Our target is a CheW-like domain-containing protein from Shewanella, with this sequence: MIKSMLTKVINLEPRYLGLISVDMDLDAERIIIMDRISGSILNNTLRPQSGISKTIVSKNYTTLNNIIVGIVDDNMTYNCKFIDGIQAELVDANTVDISQ

Our starting binder is a nanobody of 125 residues: QVQLQESGGGLVQAGGSLRLSCAASGGKSNPKSMGWFRQAPGKEREFVAASRKNAANLYYADSVRGRFTISRDNAKNTVYLEMNSLKPEDTAVYYCAASEVISLGLSDSGKFKFWGQGTQVTVSS

Folding the sequences together gives this model.
Amino acid sequence: MIKSMLTKVINLEPRYLGLISVDMDLDAERIIIMDRISGSILNNTLRPQSGISKTIVSKNYTTLNNIIVGIVDDNMTYNCKFIDGIQAELVDANTVDISQ
Amino acid sequence: QVQLQESGGGLVQAGGSLRLSCAASGGKSNPKSMGWFRQAPGKEREFVAASRKNAANLYYADSVRGRFTISRDNAKNTVYLEMNSLKPEDTAVYYCAASEVISLGLSDSGKFKFWGQGTQVTVSS
């Protein structure tokens, strides 16, 4: 049994999620991710050091264009920018890179 | 790493048409955005058109709106630029560009990490 268990790869079944990766404008200080239909806030965070915001959402967002992405400037020097109709990328929870 | 290969450039008479293609390969997934920029000799590179992978949003420079059409074939991971009613001022090297992340401004060349080698389009009068 030990030899068999030592050669047996841990069988990780895929668990699928949605990933939203956004390259924030240099002047953007905050990102807001919303569900376009319900208006629910899925993420509201400060700009990460890399400038690339990563948000994990339900896999349901990977088949519909139901995401709004907004960037805002907390010192109010510039108007916010929003885009809608965004679809999350289907990713495997076991392999996705969420570093920011 | 994403690699982009352009094709379809050439010489055409004013009023004519061309179709540019740009195939993306080598990335982890289809690029989130693909677009076209162009550069005439002695001028700065300028935005032409861009498309997001999963949205209906198509973006065009004012100088090409109504004449050029960007489209995308997700199965081939390829973006196209149909150029109609070509004018001598459309003469330039056309570059394909791609990003693996979402950006809110697609007319900004700095938002695109990956670039093709360019294809020459020459419109004779």

The site is mostly beta strand, with a few adjoining loops. The target offers a strand running through Ser21, Val22 and Asp23, hydrophobic residues including Val69, Ile71, Phe82 and Ile83, and polar groups at Asp25, Asn65, Gln87 and Glu89. The nanobody's CDR3 takes the strand, the hydrophobic patch and Asp25, while CDR2 meets Asn65 and Gln87, and CDR1 reaches Glu89. Numbering runs sequentially along each chain, without an antibody scheme.

Every structure and outcome here is computed, and nothing has been measured. Each trial modifies the best design so far, which we call the reference.

We begin with Ile102Val in CDR3, which scores level with the reference. The binder's Ile102 pairs its backbone with those of target Ser21 and Asp23 and rests its side chain on Val22. Valine does the same and also touches target Ile86, although binder Asn54 loses its hydrogen bond to target Asn65. A smaller branched hydrophobe seems an adequate substitute, but with nothing gained, isoleucine stays.

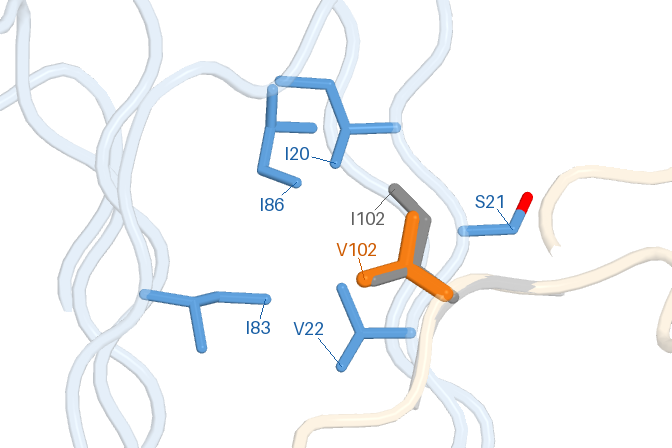
Ile102Val is shown near target Ser21, Val22 and Ile86, with the old side chain gray, the new one orange and target residues blue. Here and below, any dashes link polar atoms that lie close in one sampled model; the discussion ignores those that don't recur across predictions.

Trial two pairs Val101Pro with Leu104Tyr in CDR3, and it scores far below the reference. Val101 had leaned on target Ser21, Asp23 and Ile52, and Leu104 on the hydrophobic patch. The variant cannot be placed reliably on the target. Proline might distort the backbone beside the strand pairing, or tyrosine's hydroxyl might suit the patch poorly, but we cannot separate these possibilities.

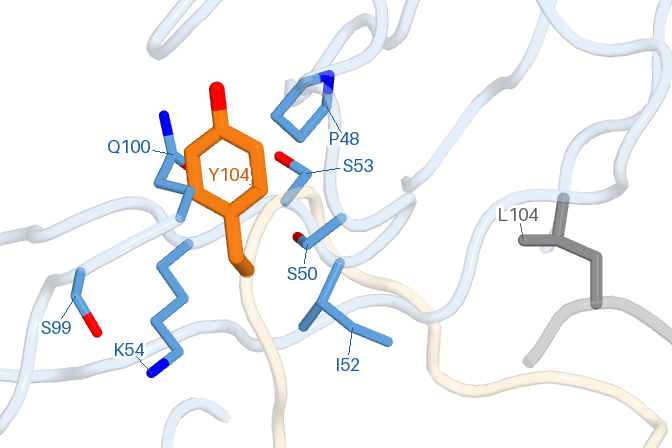
Leu104Tyr is overlaid on the reference pose, with target Pro48, Ser50, Ile52 and Lys54 among the residues drawn.

Next come Ser29Thr in CDR1 and Ile102Arg in CDR3, which together score far below the reference. Ser29 had hydrogen-bonded to target Glu89, and Ile102 had sat against target Val22. With no dependable pose, we have no new contacts to read. A charge in that nonpolar spot is a reasonable suspect, though the threonine could contribute.

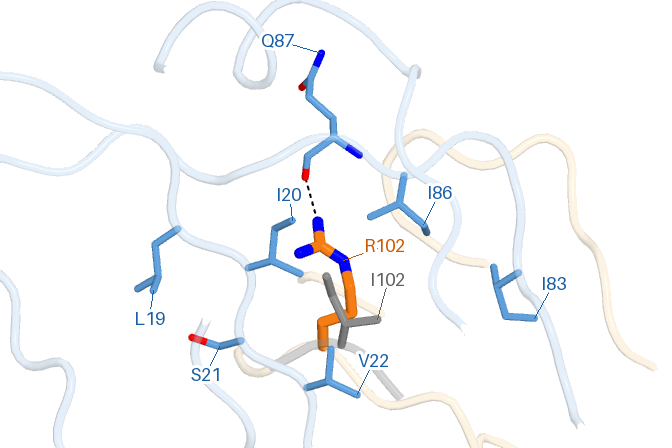
Ile102Arg appears among target Ser21, Val22, Ile83 and Ile86.

With Ser103Lys and Leu104Val, both in CDR3, trial four scores far below the reference. Ser103 only grazes the target, whereas lysine forms a salt bridge with its Asp23. Meanwhile Val104 keeps target Ile71, Lys81 and Ile83 but gives up Val69 and Phe82. Thinner coverage of the patch may outweigh the new charge pair, or the lysine may itself be a burden.

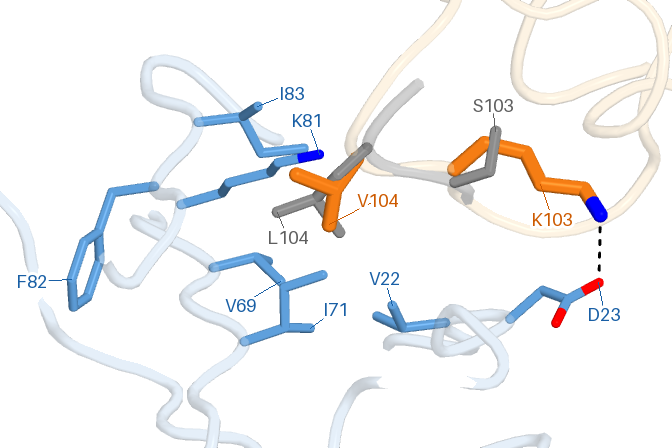
Leu104Val and Ser103Lys are drawn with target Asp23, Val69, Ile71, Phe82 and Ile83.

Trial five combines Val101Thr and Ser103Leu in CDR3 and scores about even with the reference. Threonine keeps target Ser21 and Ile52 but lets go of Asp23, which the leucine now touches. Elsewhere, binder Asn54 loses its hydrogen bond to target Gln87, and binder Leu104 slips off target Phe82. The pair appears tolerated, and the starting design remains our reference.

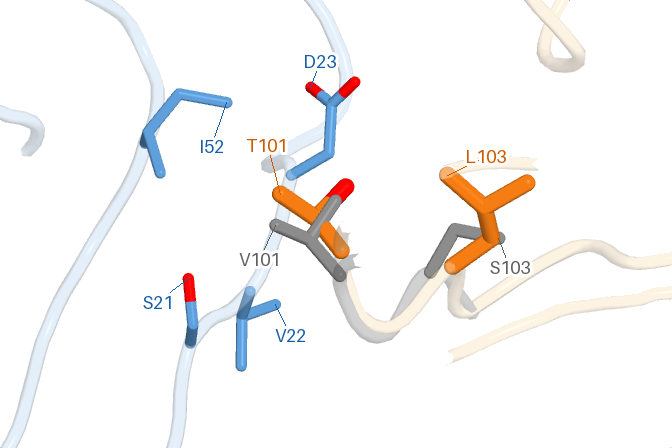
Val101Thr and Ser103Leu are shown beside target Ser21, Val22, Asp23 and Ile52.

Now take Ser99Arg and Leu104Phe, again in CDR3. This pair scores above the reference. Ser99 had no stable partner, while arginine reaches target Asp23 and makes a salt bridge. Phenylalanine meets the same target residues as leucine did, Val69, Ile71, Lys81, Phe82 and Ile83, with a broader nonpolar face. Either change could explain the gain, which comes even as binder Asn54 loses its hydrogen bonds to target Asn65 and Gln87. We carry both mutations forward.

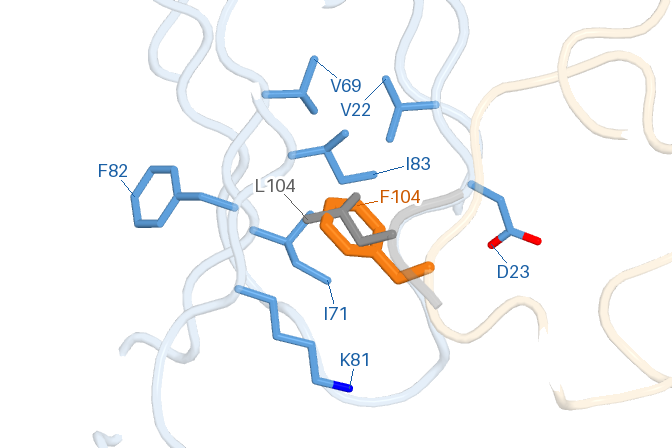
Leu104Phe is shown with target Val69, Ile71, Lys81, Phe82 and Ile83.

Trial seven makes Ala56Arg in CDR2 and scores above that new reference. Neither alanine nor arginine holds a steady contact with the target, so direct contacts do not explain it. The neighbouring binder Asn57 does gain a hydrogen bond to the backbone of target Asp84, which suggests an indirect effect on the loop. Arg56 joins the reference.

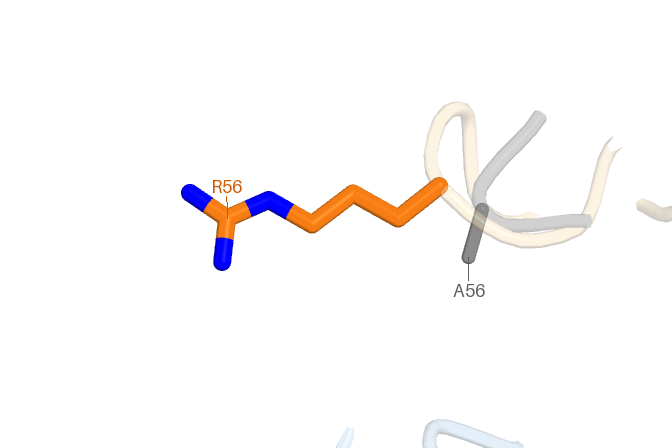
Ala56Arg is shown with no target residue near enough to draw.

Then comes Glu100Arg in CDR3, scoring far below the reference. Glutamate had no lasting target contact. Arginine forms a salt bridge with target Glu89, while binder Lys32 stops packing against that residue. Perhaps the positive side chains compete, or perhaps the glutamate supports the loop's shape. Notice that a new salt bridge does not guarantee better predicted binding.

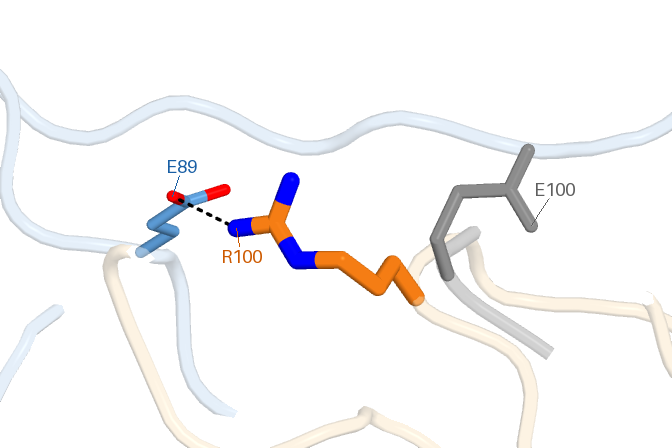
Glu100Arg is drawn with target Glu89.

In trial nine, the CDR3 mutation Ser103Tyr scores far below the reference. Serine had brushed target Asp23 and Ile83, and tyrosine lies against Asp23, which hardly accounts for such a drop. Leucine was tolerated here as part of a pair, so the trouble may be the rigid ring more than added size alone.

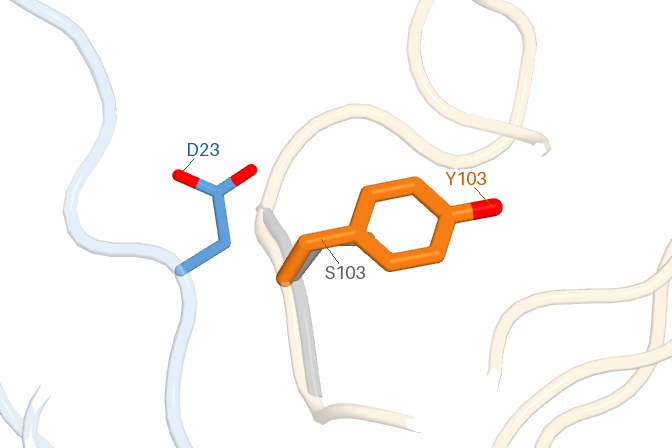
Ser103Tyr appears beside target Asp23.

Trial ten brings together Arg52Gly in CDR2 and Val101Leu in CDR3, and the result scores far below the reference. Arg52 had rested on target Ile83, and Val101 on target Ser21 and Asp23. The variant's placement is too uncertain to interpret. Glycine removes a packing side chain and leucine could crowd the strand, so either may be responsible.

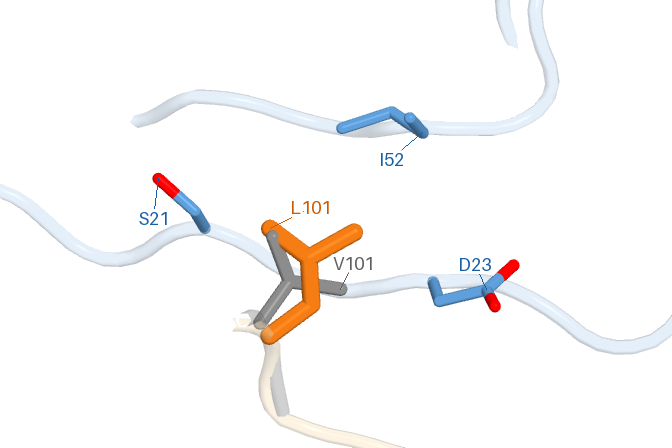
Val101Leu is shown with target Ser21, Asp23 and Ile52.

What about Val101Arg with Ile102Gln, side by side in CDR3? They score far below the reference, and the contacts do not show why. Arginine keeps valine's partners, touches target Ile52 and adds a salt bridge to Asp23. Glutamine preserves the backbone pairing and the contacts with target Val22 and Ile86, and binder Phe104 gains target Gly70. One possible cost is holding a polar amide against nonpolar side chains.

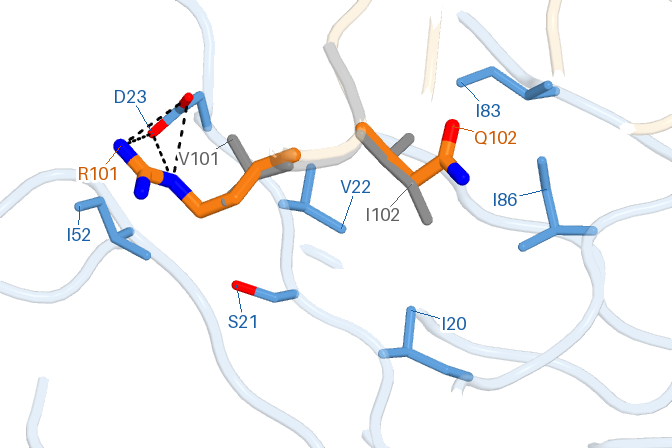
Ile102Gln and Val101Arg are drawn with target Ser21, Val22, Asp23, Ile52 and Ile86.

Trial twelve, Asn54Gly in CDR2, scores below the reference. By now Asn54 lies against target Asn65 and hydrogen-bonds to the backbone of Gly85, whereas glycine only skims Asn65 and Gln87. In CDR3, Val101 regains target Ile52 while Ile102 loses target Ile86. The missing amide plausibly costs CDR2 an anchor.

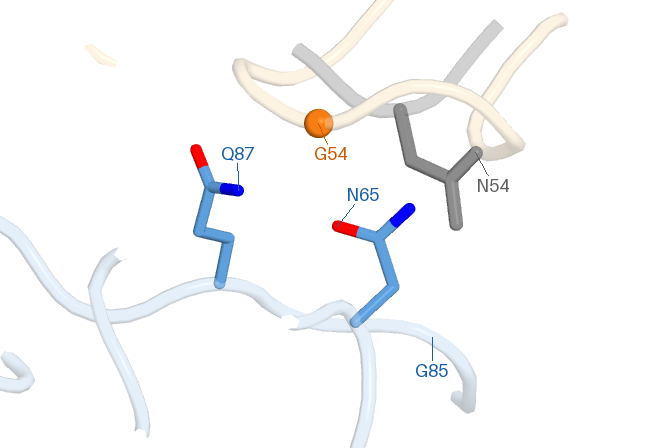
Asn54Gly is shown near target Asn65, Gly85 and Gln87.

Staying in CDR2, we have Arg52Leu, which scores below the reference. Leucine still touches target Ile83, as arginine did. Binder Val101 and Phe104 pick up target Ile52 and Val22 respectively, but binder Asn54 comes away from target Asn65. Arginine may therefore help position CDR2 in a way that nonpolar contact alone does not replace.

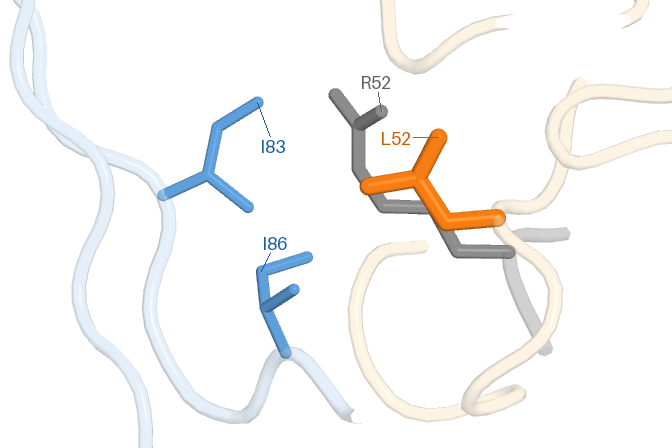
Arg52Leu appears with target Ile83 and Ile86.

For trial fourteen the mutation is Asn54Leu in CDR2, and it scores below the reference. The leucine's backbone hydrogen-bonds to target Asn65 and to the backbone of Gln87, and the residue packs against Gln87 and Glu89. However, the bond to target Gly85 is gone, as is the one between binder Asn57 and target Asp84. Taken with the glycine result, this suggests that asparagine's hold on the target backbone is worth more than the replacement contacts.

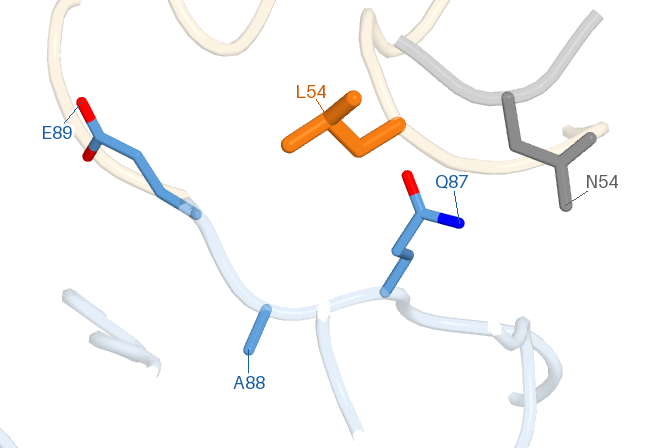
Asn54Leu is shown near target Gln87, Ala88 and Glu89, with the old binder overlaid on the new pose.

Back in CDR3, Ile102Lys scores far below the reference. Isoleucine had nestled against target Val22 and Ile86 while pairing with the strand, and the lysine variant finds no trustworthy pose. Here the position is tested alone. The likely problem is a charge in a hydrophobic seat, which fits the tolerance of valine and the poor showing of the pairs containing arginine or glutamine.

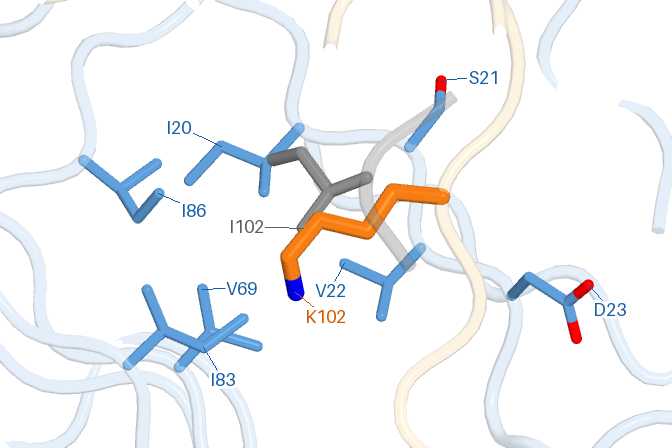
Ile102Lys is overlaid on the reference pose, among target Ser21, Val22, Asp23, Ile83 and Ile86.

Trial sixteen joins Lys32Gln in CDR1 with Ala55Pro in CDR2, and it scores above the reference. Lys32 had a salt bridge with target Glu89, and glutamine trades that for a hydrogen bond to the backbone of target Gln87. Ala55 had no steady contact, and proline only just reaches target Asn65, though it may stiffen the loop. We cannot divide the credit, and both are kept.

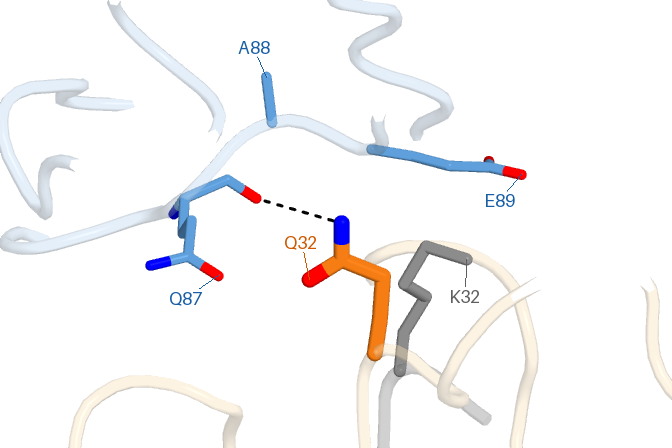
Lys32Gln is drawn with target Gln87, Ala88 and Glu89.

That gives us the best design overall, carrying Lys32Gln, Ala55Pro, Ala56Arg, Ser99Arg and Leu104Phe. It scores far above the start, and its interface is predicted with confidence.

Here is its sequence: QVQLQESGGGLVQAGGSLRLSCAASGGKSNPQSMGWFRQAPGKEREFVAASRKNPRNLYYADSVRGRFTISRDNAKNTVYLEMNSLKPEDTAVYYCAAREVISFGLSDSGKFKFWGQGTQVTVSS

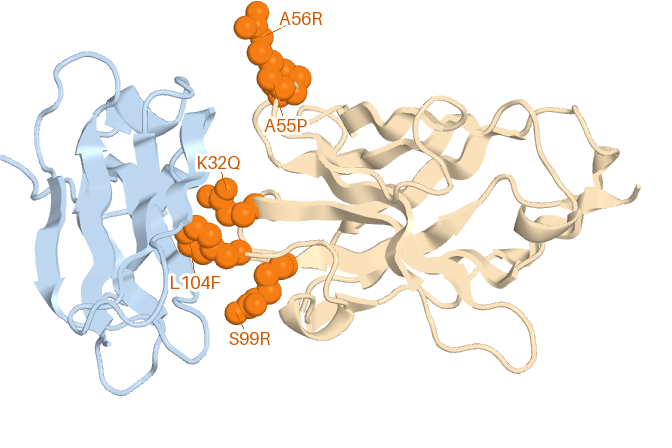
The whole final complex is shown with the target pale blue, the binder pale orange and the side chains that differ from the start as orange spheres.

So what does this target want from a binder? The predictions favor a CDR3 that pairs its backbone with target Ser21 and Asp23, with isoleucine or valine at binder position 102 and a compact residue at 101. They favor a large, fully nonpolar side chain at 104 over the hydrophobic patch, with phenylalanine doing best in combination with Arg99. That arginine and binder Lys111 supply positive charges for target Asp23 and Asp25.

Around this core, the predictions favor polar groups that meet the target's backbone: binder Asn54 to Gly85, Asn57 to Asp84, and Gln32, tested only with Pro55, to Gln87. They also favor arginine at binder positions 52 and 56, with Ser29 retained against target Glu89. They argue against charge at binder position 102, tyrosine at 103, arginine at 100 and, less certainly, valine or tyrosine at 104. Although the site has several acidic residues, an added salt bridge is not enough by itself to improve predicted binding.